# Substitutions in a nanobody against an ANTAR domain protein

The target is an ANTAR domain-containing protein from Micrococcales, possibly just one domain of it. Its site comprises helical surfaces, a short strand and neighbouring loops.

Target sequence: MLLAWRDPALEQTCSSSDAIELRWPQSADAVRRLLWTVKHCRDLAALLRHPSVRVTSDSHRTETSLSVQMRKAGMRAMALARTGEVLGIAEADQLLRHASTTTALLVADLMAEGSGSLRKAM

Starting nanobody: QVQLQESGGGLVQAGGSLRLSCAASGNTSSITNMGWYRQAPGKERELVAGISRGGKTLYADSVKGRFTISRDNAKNTVYLQMNSLKPEDTAVYYCAVLVDLDRDRKVFKLYWGQGTQVTVSS

Modelled complex:
Amino acid sequence: MLLAWRDPALEQTCSSSDAIELRWPQSADAVRRLLWTVKHCRDLAALLRHPSVRVTSDSHRTETSLSVQMRKAGMRAMALARTGEVLGIAEADQLLRHASTTTALLVADLMAEGSGSLRKAM
Amino acid sequence: QVQLQESGGGLVQAGGSLRLSCAASGNTSSITNMGWYRQAPGKERELVAGISRGGKTLYADSVKGRFTISRDNAKNTVYLQMNSLKPEDTAVYYCAVLVDLDRDRKVFKLYWGQGTQVTVSS
Repeated sequence: MLLAWRDPALEQTCSSSDAIELRWPQSADAVRRLLWTVKHCRDLAALLRHPSVRVTSDSHRTETSLSVQMRKAGMRAMALARTGEVLGIAEADQLLRHASTTTALLVADLMAEGSGSLRKAM
Repeated sequence: QVQLQESGGGLVQAGGSLRLSCAASGNTSSITNMGWYRQAPGKERELVAGISRGGKTLYADSVKGRFTISRDNAKNTVYLQMNSLKPEDTAVYYCAVLVDLDRDRKVFKLYWGQGTQVTVSS
């Protein structure tokens, strides 16, 4: 899927393997795998069918978003129509309606286990 | 896991009718929505019709008034009655189910079958 980014700083971090490592030293592999997987799924239907991906929907205050989770890493994103309009996908029938035609996400946040202990690279 | 068994595809002349059936088995208590997608050669897979557990329906604009979706919740079976068929309805038709794996967090998964060919000759 195509990724657009609401936060330019997050986009810059996620565009560099070294920056990902610095930001999430315990979870860098998980973040890279999440990004690779979402980018290589054609559409939202592929994410919903992916065996290692959990998709949840959340409607909160002023926006409706999807959580896309793989193991230790996840992203919060909004589905984008071809027009660039944010789709309010909150319920199962909206997921079914849009799954095969949603090819882009607006990434709002990326979460992973933080900068606690370093990974056992040594 | 959910297994899907599709039936009812075939060859029909324009203006004719076909009825597709799909029975779901396995962990069917989590199914929220059932429906049909189709894919013509060289085209993307598109939603044809969907139906919720409560009977709420949705249709692609191209099939409204000609196709009718229905569901037997006791049998976990979805049906697609296709009337006034046109050559542009020629496609592989895929039964689809959307499940909610976690009632508290709305964790969604999409399954679809192997497809059944529908061919409408002029």

Residues are numbered sequentially along each chain, not by an antibody scheme. All structures and binding effects here come from computation rather than experiment. Each step alters the running best, initially the starting nanobody, and is compared with it.

## F108Y

In CDR3, F108 pairs its backbone with target V55 and rests on target A92 and L95. What does adding a hydroxyl do?

The variant is predicted to bind more tightly and becomes the running best. Y108 makes the same contacts. Elsewhere, binder L58 meets target D93 and binder R105 no longer lies near target R54. Less repulsion may help, but the hydroxyl has no evident role.

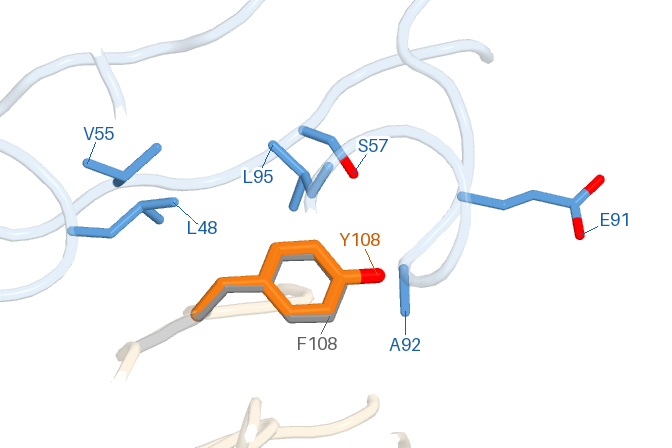
F108Y near target V55, A92 and L95, with the old side chain gray, the new one orange and target residues blue. Only one of the repeated predictions is pictured each time, with dashes for its possible hydrogen bonds; the text goes by what most predictions agree on, which may be fewer bonds.

## T32S

T32 in CDR1 only grazes target A92. Does its methyl group matter?

Predicted binding is weaker, so threonine stays. Serine grazes A92 too, and the contacts do not explain the difference.

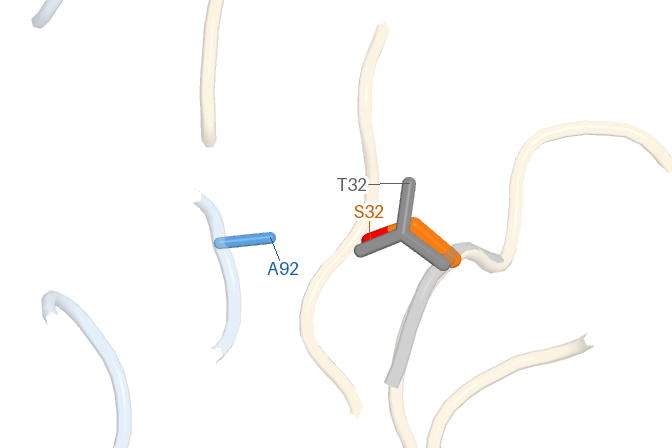
T32S beside target A92.

## K109F+L110S

In CDR3, K109 hydrogen-bonds to the backbone of target H50 and V53. L110 nestles against target A45, L48 and R49, pairing backbones with L48. How do an aromatic ring and a small polar residue fare here?

The pair is predicted to bind far worse and is dropped. The nanobody docks differently, with F109 against target S57 and I89 through A92, and S110 hydrogen-bonded to target S57 and D58. Losing both a hydrogen-bond donor and a hydrophobic anchor probably undermines the original pose.

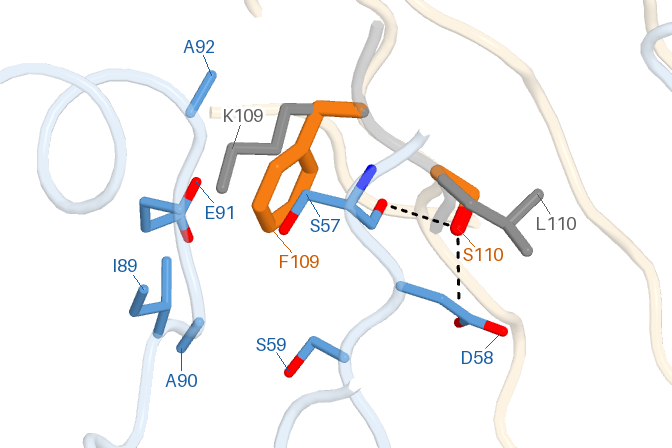
K109F+L110S near target S57, D58 and I89 through A92, with the old binder overlaid on the new pose.

## V107L

V107 in CDR3 lies against target R54 and T56. What comes of a longer hydrophobic side chain?

Predicted binding is essentially unchanged, and valine remains. Leucine touches the same residues, while binder L58 picks up target R97. Extra bulk seems to offer little on this polar face of the strand.

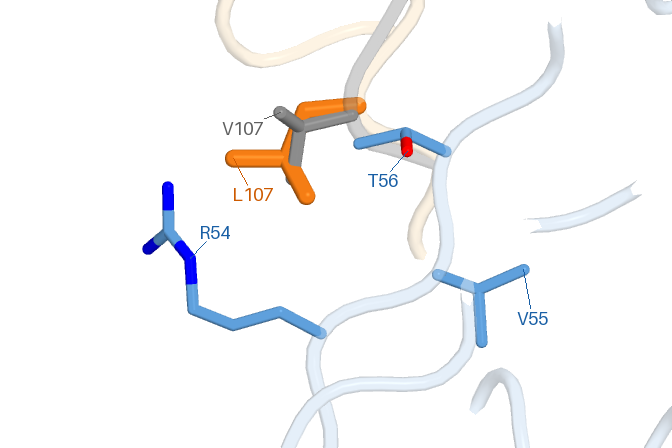
V107L beside target R54, V55 and T56.

## Y108D

Y108 pairs with the backbone of target V55 and covers target A92 and L95. What if it becomes aspartate?

The design is predicted to bind much more weakly, so tyrosine is retained. In a different pose, D108 hydrogen-bonds to target V55, T56 and S57 and forms a salt bridge with target R119. A short, charged side chain is probably a poor cover for the hydrophobic patch it leaves.

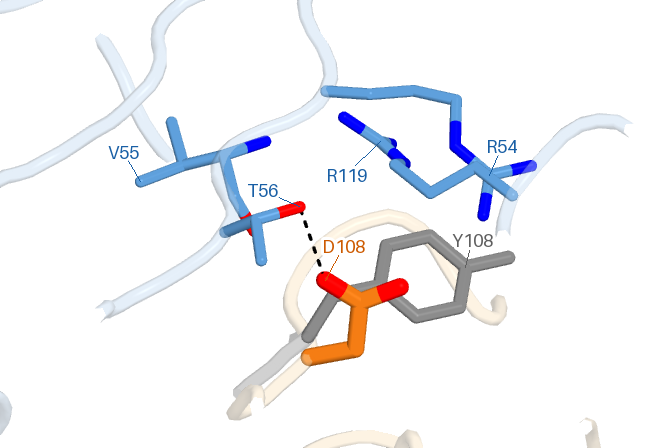
Y108D near target R54, V55, T56 and R119, with the old binder overlaid on the new pose.

## Y108M

How does flexible, hydrophobic methionine compare with the Y108 ring on target A92 and L95?

It is predicted to bind worse and is not kept. M108 holds the V55 backbone pairing and L95 contact but loses A92. Binder L98 shifts from target L95 to L96, and new contacts, including a salt bridge from binder D102 to target R54, do not compensate. A ring appears to fill this space better.

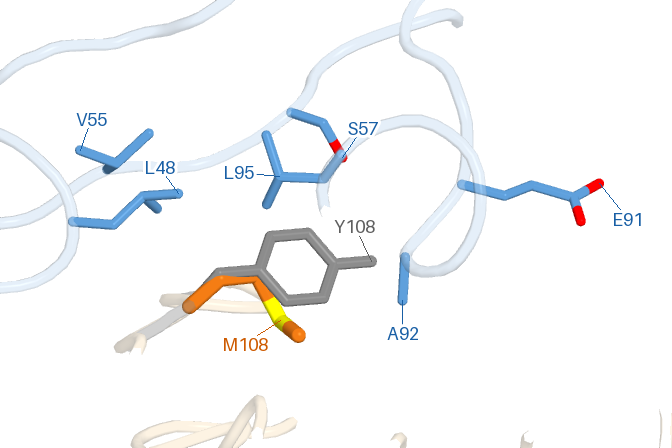
Y108M near target V55, A92 and L95.

## K109R

K109 donates hydrogen bonds to the backbone of target H50 and V53. What changes with arginine, which has the same charge?

Tighter binding is predicted, and K109R joins the running best. R109 bonds to the backbone of target L48 and V53 and leans on target R49. Its broad guanidinium group may suit this cluster of carbonyls better than lysine's single amine.

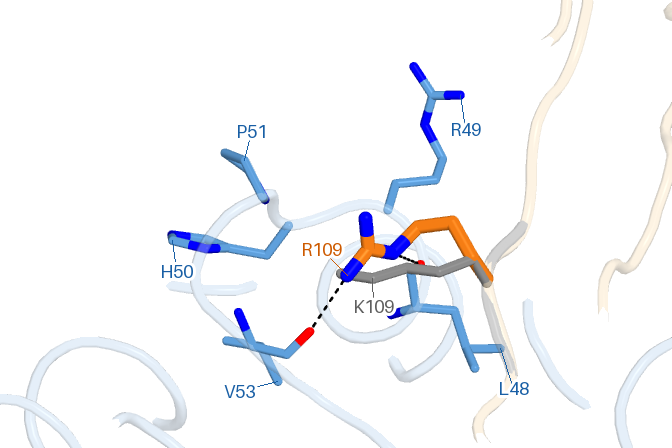
K109R beside target L48, R49, H50 and V53.

## L110I

L110 sits against target A45, L48 and R49. Is its isomer interchangeable with it?

The isoleucine variant is predicted to bind far more weakly and is set aside. It keeps the backbone pairing and touches L48 and R49 but misses A45, while binder R109 loses its L48 and R49 contacts. Branching closer to the backbone likely gives the wrong shape for this spot.

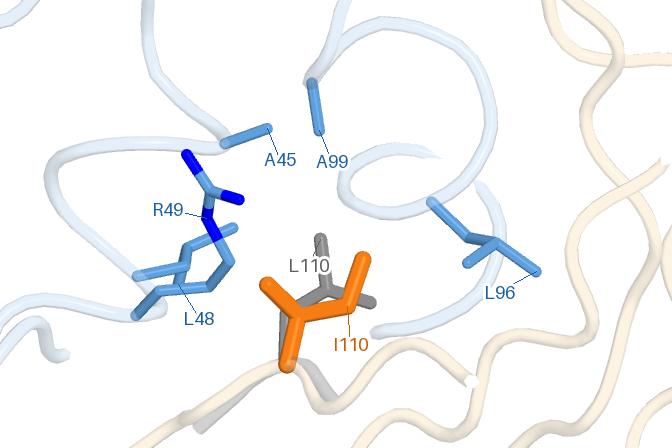
L110I near target A45, L48 and R49.

## K106R+R109E

K106 in CDR3 pairs backbones with target S57, and R109 bonds to the backbone of target L48 and V53. What follows from arginine at the first position and glutamate at the second?

Predicted binding is far worse, and neither is carried forward. No reliable pose emerges. Glutamate is the likelier cause, since its carboxylate cannot donate hydrogen bonds to carbonyls, but it is not tested alone.

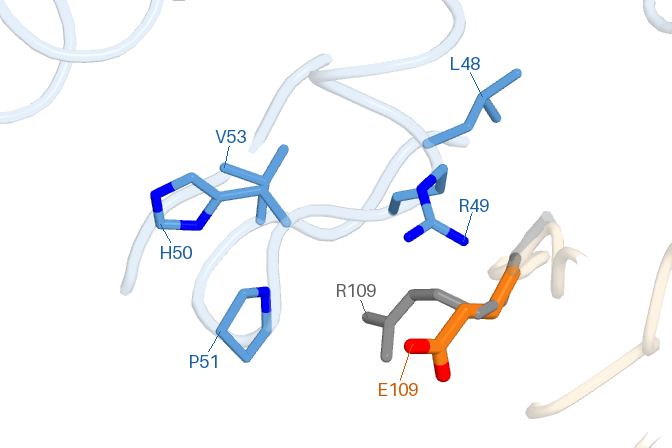
R109E near target L48, R49 and V53, with the variant overlaid on the earlier design's pose.

## K106A+R109K

What if K106, paired with target S57, shrinks to alanine while R109, bonded to target L48 and V53, returns to lysine?

This combination is predicted to bind more weakly, leaving the running best as it is. A106 only brushes target V55 through S57, and K109 again bonds to the backbone of H50 and V53. The result fits the earlier preference for arginine, though alanine may contribute.

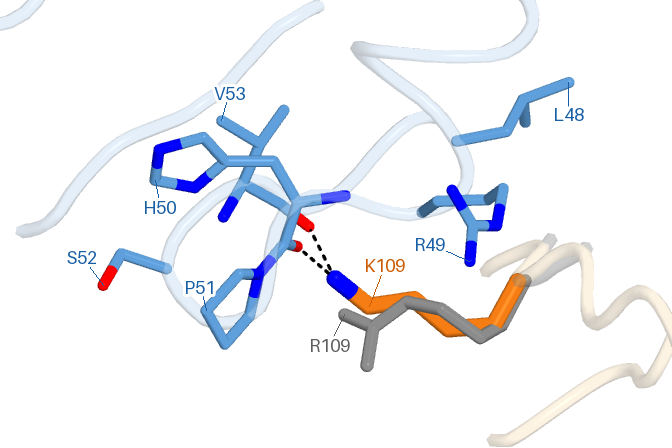
R109K beside target L48, H50 and V53.

## Y111I

Y111 in CDR3 has no persistent contact with the target. Does isoleucine make a difference?

The variant is predicted to bind worse, so Y111 stays. Isoleucine makes no lasting contact either, but binder R109 loses its hold on target L48 and R49. The tyrosine may support the loop's shape.

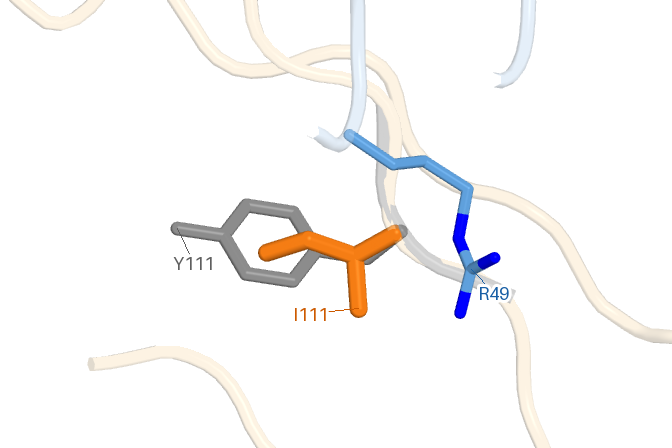
Y111I near target R49.

## L58I+V107T

L58 in CDR2 touches target D93, and V107 now rests on target R54. How do an isomer at the first and a hydroxyl at the second work together?

Together they are predicted to bind better, and both enter the running best. I58 spans target D93 and R97, while T107 keeps R54 and hydrogen-bonds to target T56. Binder N33 reaches target L96 and the backbone of binder Y59 bonds to R97, although binder R109 gives up L48 and R49. Closer CDR2 packing and a polar partner for T56 could each help; neither substitution is isolated.

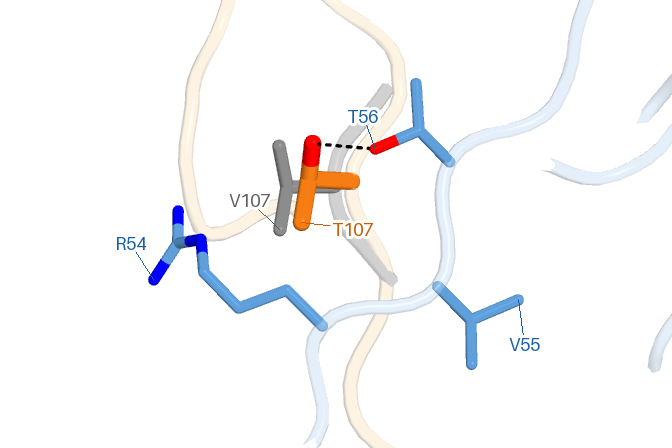
V107T beside target R54, V55 and T56.

## K106Q

K106 now forms a salt bridge with target E91 as well as pairing with target S57. What does neutral glutamine do?

Predicted binding stays about level, and lysine remains. Q106 keeps the backbone pairing without the salt bridge, suggesting that the charge adds little.

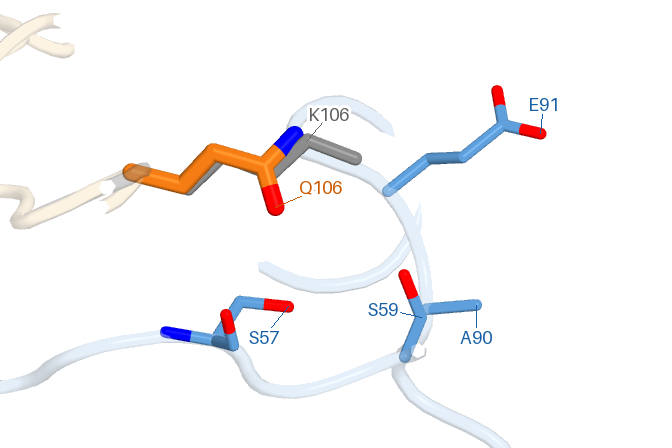
K106Q near target S57 and E91.

## L110K+Y111W

L110 fits against target A45, L48 and R49, while Y111 skims R49. How are lysine and a larger ring received?

Much weaker binding is predicted, and the pair is discarded. The model finds no dependable pose. A positive charge in leucine's place, next to R49, is a plausible cause, though tryptophan may share the blame.

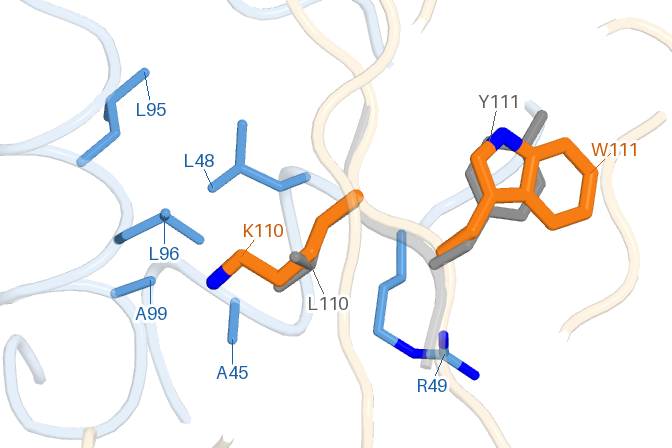
L110K+Y111W near target A45, L48 and R49, with the variant overlaid on the earlier design's pose.

## L110N

What about asparagine alone, similar in size but polar, where L110 meets target A45, L48 and R49?

The design is predicted to bind far worse, and leucine stays. No convincing pose is found. Taken with the isoleucine result, this suggests that both hydrophobicity and shape matter here.

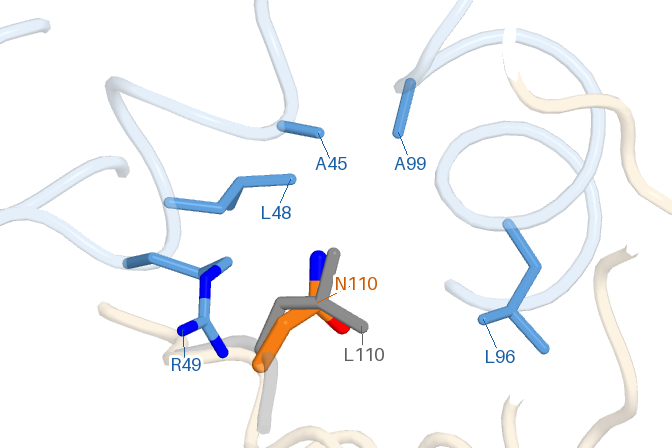
L110N near target A45, L48 and R49, with the variant overlaid on the earlier design's pose.

## D102S+K106R

D102 in CDR3 lightly touches target R54, and K106 engages target S57 and E91. What do serine and arginine bring?

The variant is predicted to bind about as well and is not adopted. S102 has no stable contact. R106 keeps the backbone pairing and adds a hydrogen bond to the S57 backbone, while binder K56 takes over the salt bridge to E91. These exchanges may simply balance.

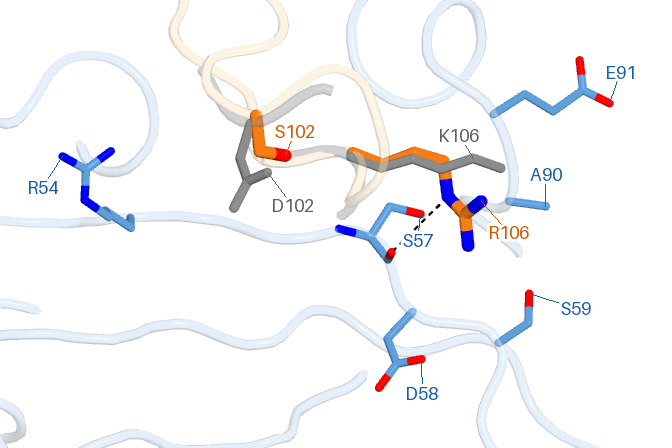
D102S+K106R near target R54, S57 and E91.

## The final design and what the target wants

The best design carries L58I+V107T+F108Y+K109R. It is predicted to bind far more tightly than the starting nanobody, with a confidently modelled interface.

Final nanobody: QVQLQESGGGLVQAGGSLRLSCAASGNTSSITNMGWYRQAPGKERELVAGISRGGKTIYADSVKGRFTISRDNAKNTVYLQMNSLKPEDTAVYYCAVLVDLDRDRKTYRLYWGQGTQVTVSS

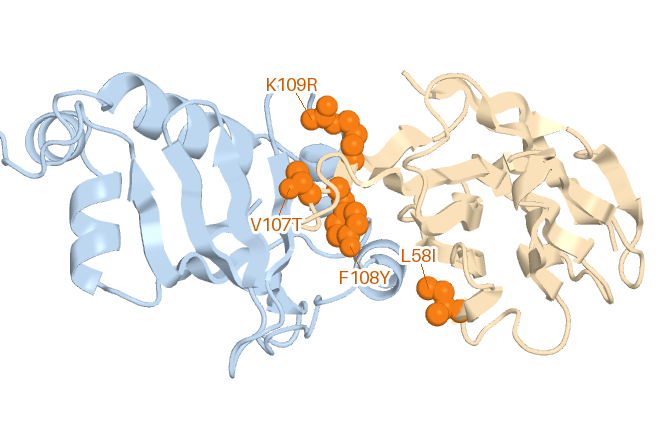
The final complex, with the target pale blue, the binder pale orange and side chains that differ from the start as orange spheres.

The predictions favor a CDR3 whose backbone pairs with target S57, V55 and L48 through binder positions 106, 108 and 110. They favor leucine at 110 against target A45, L48 and R49, an aromatic ring at 108 over target A92 and L95, preferably tyrosine, and arginine at 109 donating hydrogen bonds to the target backbone around V53. I58 and T107 are favored as a pair, and T32 and Y111 are worth keeping despite little direct contact. Position 106 tolerates glutamine, and arginine alongside D102S.

Untested binder residues complete the modelled interface: Y37, L47 and L98 gather around target L96, W112 lies on target A45 and R49, E44 forms salt bridges with target R42 and R82, and K56 with target D93.

The predictions argue against polar residues or isoleucine at 110, against losing the ring at 108 and, less directly, against side chains at 109 that cannot donate hydrogen bonds.